Student: A histidine on one helix of this target, a Bacteroidota helix-turn-helix transcriptional regulator, meets several aromatic side chains of a nanobody binder. The target is: MNTSKLPKKIMLRQHEITADFMKIIDQHLDDVLANRVTEMFEIKDIADTIHIHPTHLSNTIKLVTGCSPCSFYEEKIMNIARQQLKETNKPVAAIAGQLTFDPSNFVKFFKRFEGTSPKQYREKEQATQSETEKSEMITI

The starting binder, numbered sequentially rather than by an antibody scheme, is: EVQLVESGGGQVETGGSLRLSCQASGSTGSISFMAWFRQRPGKEREFVATIFFTYDFKTYGSSVKGRFTISRDNAKSTVYLQMNSLKPEDTAVYYCYALSSGDFSWGQGTQVTVSS

Tutor: That is the target's His15. All structures and binding effects here are model predictions, and experiments might disagree. Each variant is compared with the parent sequence, the best design so far.

Student: Take Ser32Arg/Phe57Ser/Tyr97Arg/Phe104His. Ser32 and Phe57 graze the target's Met22 and Cys67, Tyr97 contacts its His15 and Val64, and Phe104 its Leu12 and His15. Is this an improvement?

Tutor: No, a predicted regression, with no reliable placement on the target. Losing three aromatic residues may cost nonpolar contact, but no single substitution can be blamed.

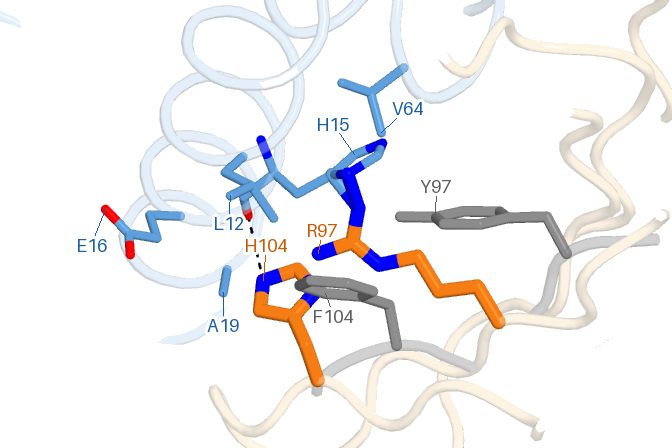
Phe104His and Tyr97Arg near target Leu12, His15 and Val64, with old side chains gray, new ones orange and target residues blue. In every panel, a dashed line is a polar contact in that particular model; the discussion ignores those that don't recur across predictions.

Student: In Phe33His/Thr54Asn/Tyr55Ile/Thr59Asn, Phe33 starts against target Met22, Thr65 and Phe72, Thr54 against Asn79, and Tyr55 against Glu75. Thr59 hydrogen-bonds to the target's Thr65 backbone. Does it bind more tightly?

Tutor: No, predicted binding is weaker. Its position is uncertain, and the four effects cannot be separated.

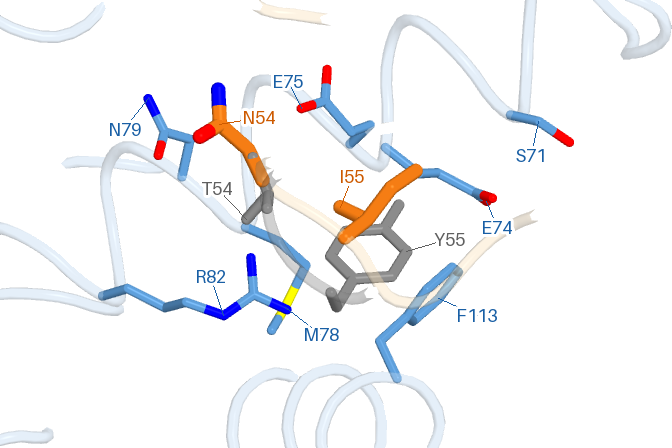
Tyr55Ile and Thr54Asn near target Glu75 and Asn79.

Student: Phe52Leu/Tyr97Val/Leu99Phe/Phe104Leu changes residues touching target Phe72, His15, Met22 and Leu12. What's the effect?

Tutor: Negative, as modelled, with no dependable binding geometry. All four remain hydrophobic, which suggests shape matters too.

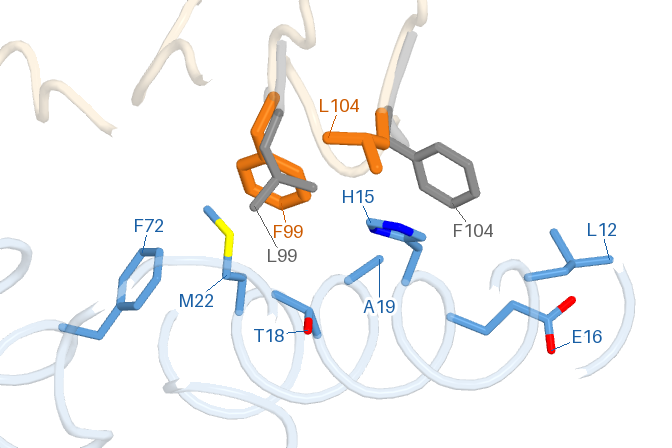
Phe104Leu and Leu99Phe near target Leu12, His15 and Met22.

Student: Tyr97, at the base of the binder's CDR3 loop, hydrogen-bonds to target His15 and leans on both it and Val64. Is Tyr97Asp an improvement?

Tutor: No, predicted binding is neither better nor worse, so the parent stays. Aspartate keeps the hydrogen bond but loses the ring's packing, and Phe104 leaves target Leu12. Binder Thr50 and Phe57 settle against target Thr65 and Cys67, perhaps compensating.

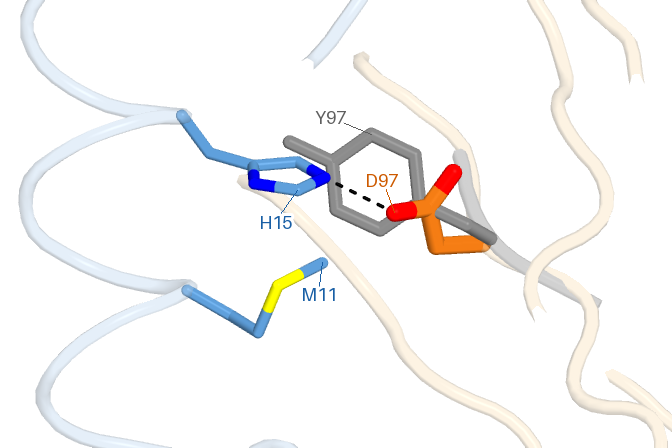
Tyr97Asp near target Met11 and His15.

Student: Does Tyr97Lys, at that same His15 contact, bind more tightly?

Tutor: No, it is expected to be weaker, and no clear complex emerges. A flexible, positive side chain may suit histidine less well than a ring or carboxylate.

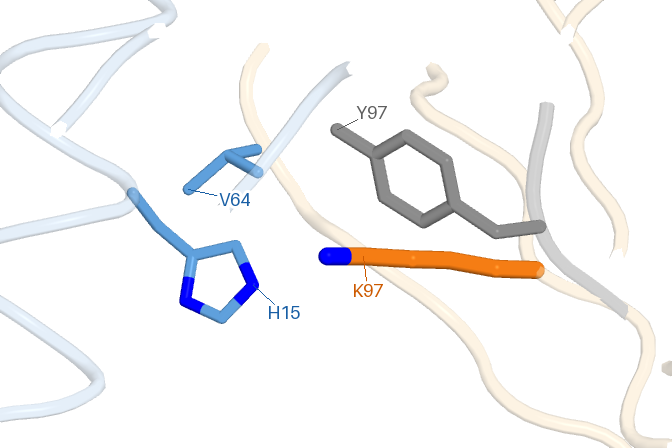
Tyr97Lys near target His15 and Val64.

Student: Thr59 in CDR2 hydrogen-bonds to the target's Thr65 backbone and touches Gly66 and Cys67. What does Thr59Leu do?

Tutor: The predicted effect is negative, leaving the placement unresolved. Leucine has no hydroxyl for that bond and may be too bulky so near the target's backbone.

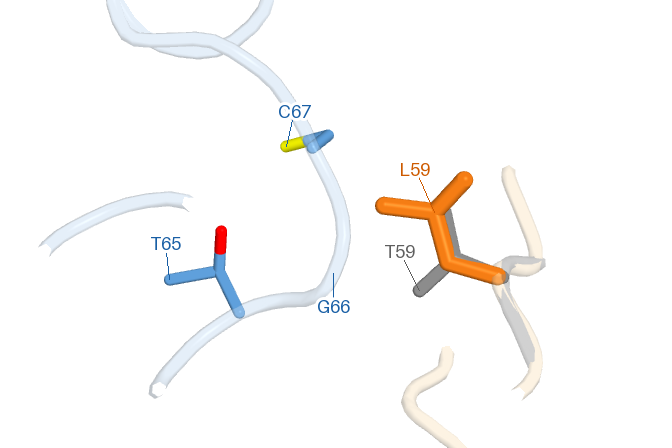
Thr59Leu near target Thr65, Gly66 and Cys67.

Student: Back at the tyrosine facing target His15 and Val64, is Tyr97Asn an improvement?

Tutor: No, a computed regression, without a trustworthy fit. Asparagine resembles the tolerated aspartate, so the negative charge may help when the ring is absent.

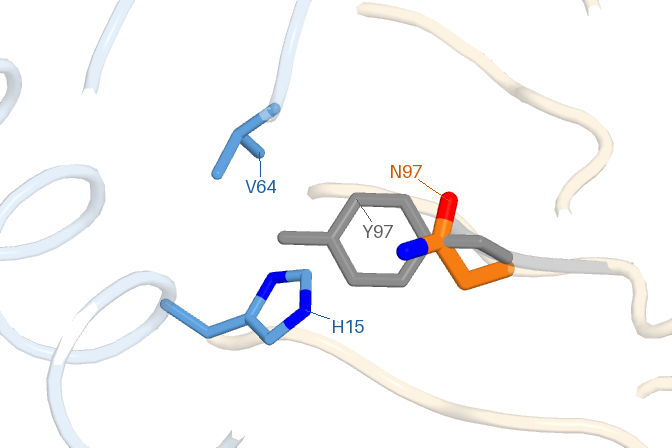
Tyr97Asn near target His15 and Val64.

Student: Phe52Trp/Tyr97Gln/Gly102Pro/Phe104Met alters the aromatics facing target Phe72, His15 and Leu12, plus a glycine skimming Ala19. Is binding tighter?

Tutor: No, the prediction is weaker, with an uncertain arrangement. Tryptophan could crowd the site or proline distort CDR3, but neither is isolated.

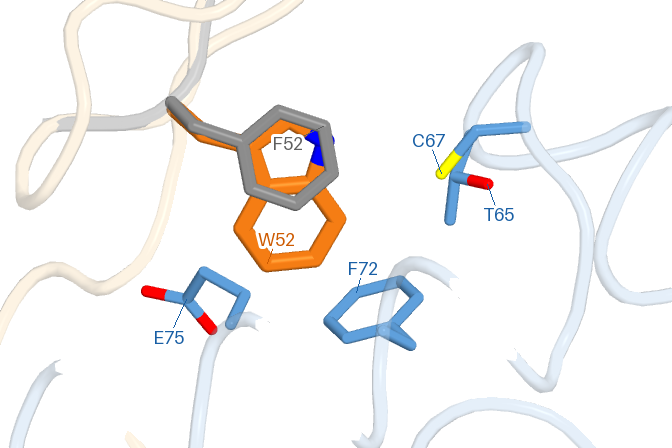
Phe52Trp near target Thr65, Cys67 and Phe72.

Student: What about Tyr97Gln alone, opposite target His15?

Tutor: Negative, by prediction, and it finds no convincing position. As with asparagine, being able to hydrogen-bond seems insufficient.

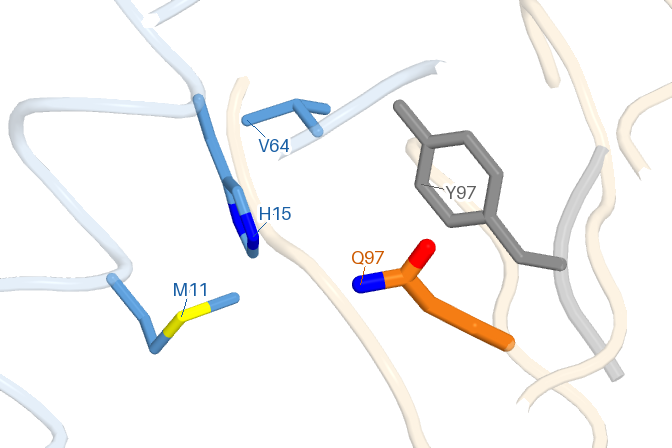
Tyr97Gln near target His15 and Val64.

Student: Phe52 in CDR2 rests against the target's Phe72. Is Phe52His an improvement?

Tutor: No, a modelled regression, and the binder cannot be placed reliably. A smaller, polar ring probably makes a poorer partner for phenylalanine.

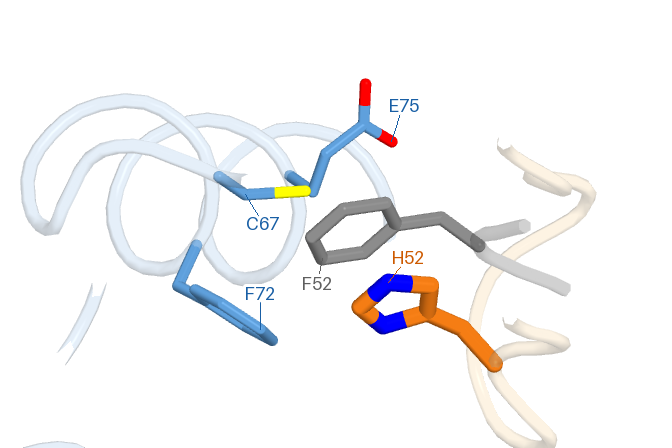
Phe52His near target Cys67 and Phe72.

Student: Does Phe52Asn, facing that same target ring, bind more tightly?

Tutor: No, predicted binding is weaker, again without a clear fit. Both polar replacements point to a need for hydrophobic contact here.

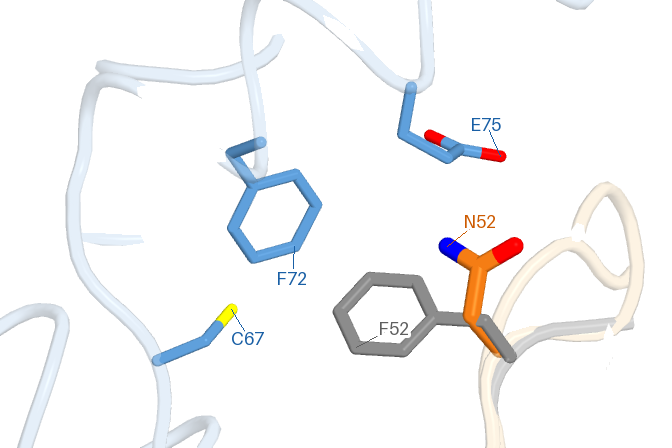
Phe52Asn near target Phe72 and Glu75.

Student: Phe33Tyr/Phe52Gln/Gly102Arg/Asp103Met changes the rings on target Met22, Thr65 and Phe72, and two residues brushing Ala19. What's the effect?

Tutor: Negative, as computed, with no settled geometry. Glutamine at 52 fits the polar pattern, though the other substitutions may contribute.

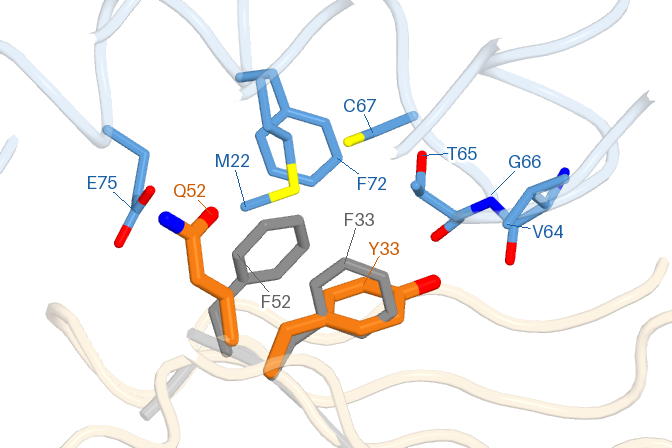
Phe33Tyr and Phe52Gln near target Met22, Thr65 and Phe72.

Student: Consider Ser32Phe/Phe33Ile/Thr54Asp/Ser101Thr. In CDR1, Ser32 grazes target Met22, while Phe33 covers Met22, Thr65 and Phe72. Thr54 touches target Asn79, and Ser101 has no lasting contact. Is it an improvement?

Tutor: Yes, a predicted improvement, and it becomes the parent sequence. Phe32 lies against target Met22 and Asp26, Ile33 keeps Thr65, Asp54 only brushes Asn79, and Thr101 remains free. The new ring may take over covering the methionine, but the credit belongs to the group.

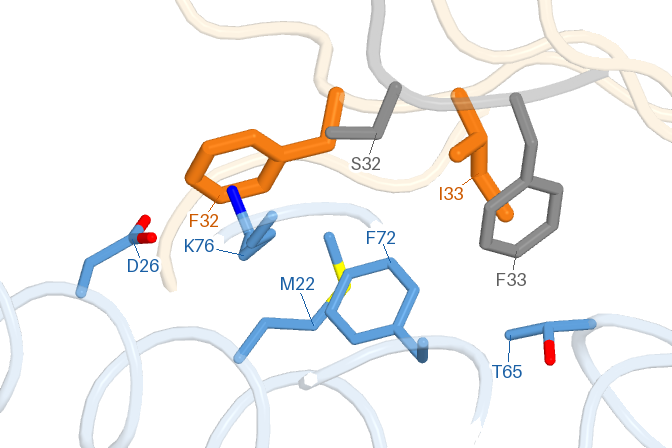
Phe33Ile and Ser32Phe near target Met22, Asp26 and Thr65.

Student: In Phe32Ile/Tyr55Phe/Tyr97Phe/Gly102Leu, the outgoing residues meet target Met22 and Asp26, Glu75 and Asn79, His15 and Val64, and, faintly, Ala19. Does it bind more tightly?

Tutor: No, predicted binding is essentially unchanged, so the parent stays. Ile32 keeps target Met22, Phe55 adds Lys76, and Leu102 makes no lasting contact. Phe97 retains its packing without the hydrogen bond, suggesting that bond is dispensable, unless other changes mask its loss.

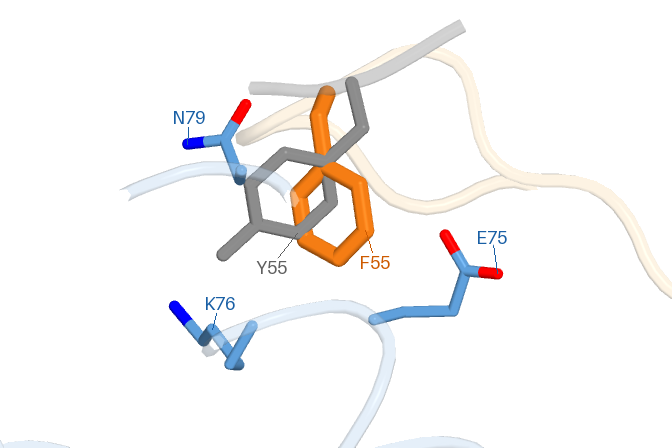
Tyr55Phe near target Glu75, Lys76 and Asn79.

Student: Gly102 in CDR3 hardly reaches target Ala19. What's the effect of Gly102Thr?

Tutor: Positive, as modelled, and it is carried forward. Thr102 itself makes no lasting contact, but the binder's Thr101 gains a backbone hydrogen bond to target Lys23. Some packing is lost elsewhere, including Leu99 on target Met22, and Asp54 nears the like-charged target Asp26. Threonine may restrain the loop usefully, though the contacts alone don't settle it.

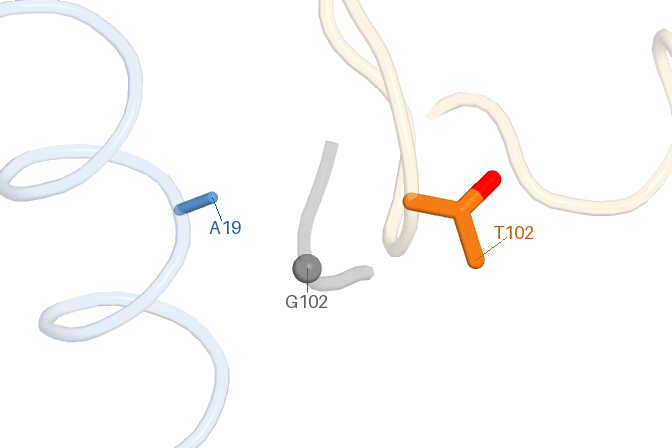
Gly102Thr near target Ala19.

Student: Phe104 lies against target Leu12 and His15. Is Phe104His an improvement?

Tutor: No, a large predicted regression, with no credible placement. A polar ring probably cannot replace phenylalanine against the leucine's hydrocarbon surface.

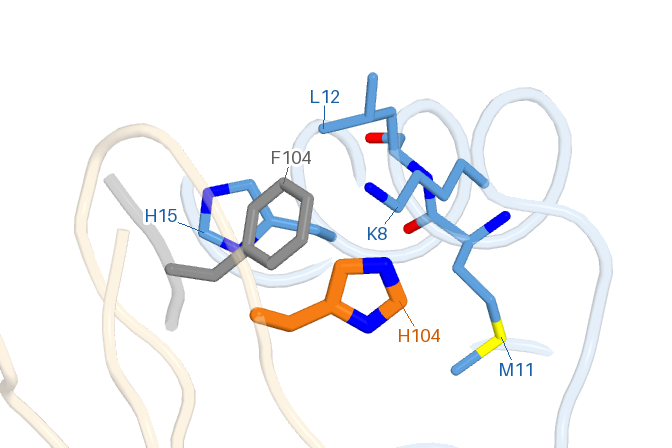
Phe104His near target Leu12 and His15.

Student: Ile33 now only skims target Met22, Val64 and Thr65. Does Ile33Phe bind more tightly?

Tutor: Yes, it is predicted to, and it becomes the parent. The restored ring presses against all of those and target Thr18, apparently filling space isoleucine leaves open. The earlier group may have gained despite Phe33Ile.

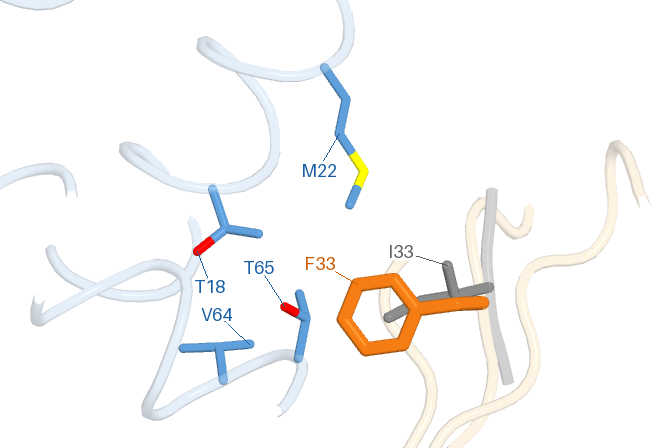
Ile33Phe near target Thr18, Met22, Val64 and Thr65.

Student: Tyr55 in CDR2 currently touches target Lys76 and Asn79. What's the effect of Tyr55Ile?

Tutor: Positive, by prediction, so it is kept. Isoleucine holds those contacts and adds target Phe72, while binder Phe32, Thr50 and Thr59 gain packing on target Lys23, Thr65 and Gly66. A compact hydrophobic side chain may let the binder seat more snugly. This substitution also appeared in an unfavorable group, which shows how little a group reveals about each member.

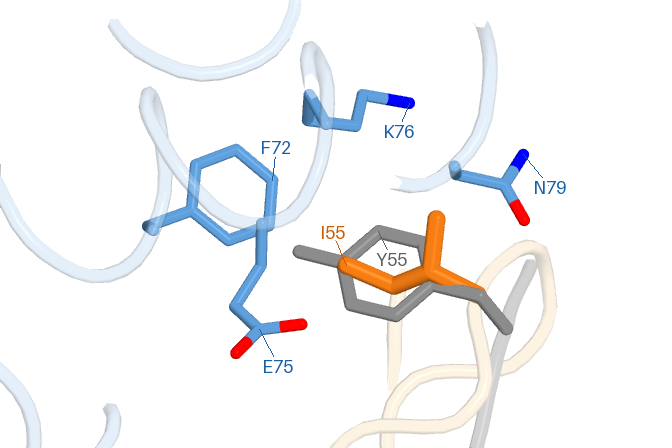
Tyr55Ile near target Phe72, Lys76 and Asn79.

Student: Which design comes out best?

Tutor: This last one, Ser32Phe/Thr54Asp/Tyr55Ile/Ser101Thr/Gly102Thr relative to the start. It is predicted to bind far better, with a confidently modelled interface: EVQLVESGGGQVETGGSLRLSCQASGSTGSIFFMAWFRQRPGKEREFVATIFFDIDFKTYGSSVKGRFTISRDNAKSTVYLQMNSLKPEDTAVYYCYALSTTDFSWGQGTQVTVSS

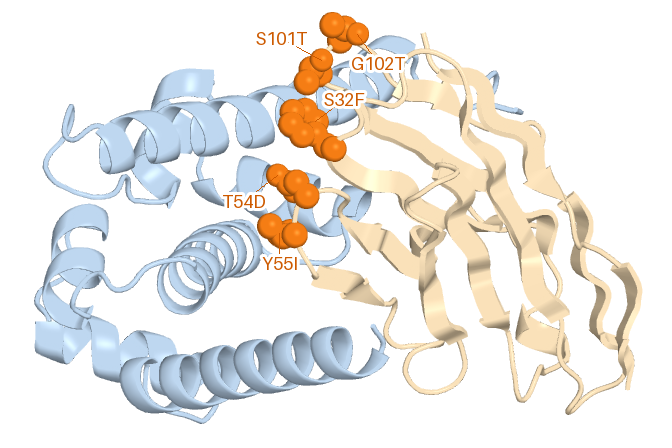
The final complex, with the target pale blue, the binder pale orange and side chains that differ from the start as orange spheres.

Student: What does this target want from a binder?

Tutor: The predictions favor hydrophobic cover across its helices: Phe33 and Phe52 around target Met22, Thr65 and Phe72, Phe104 on Leu12 and His15, a nonpolar residue at 32, and isoleucine at 55. Framework Phe37, Phe47 and Trp106 also make contact but are never varied.

They favor Thr59 bonding to the target's Thr65 backbone, as Thr50 also does, and threonine over glycine at 102. Tyrosine suits position 97, with aspartate tolerated. Asp54 forms a salt bridge with target Lys76 but sits near Asp26, so its own value is uncertain.

They disfavor polar replacements at 52 and 104, leucine at 59, and lysine or amides at 97.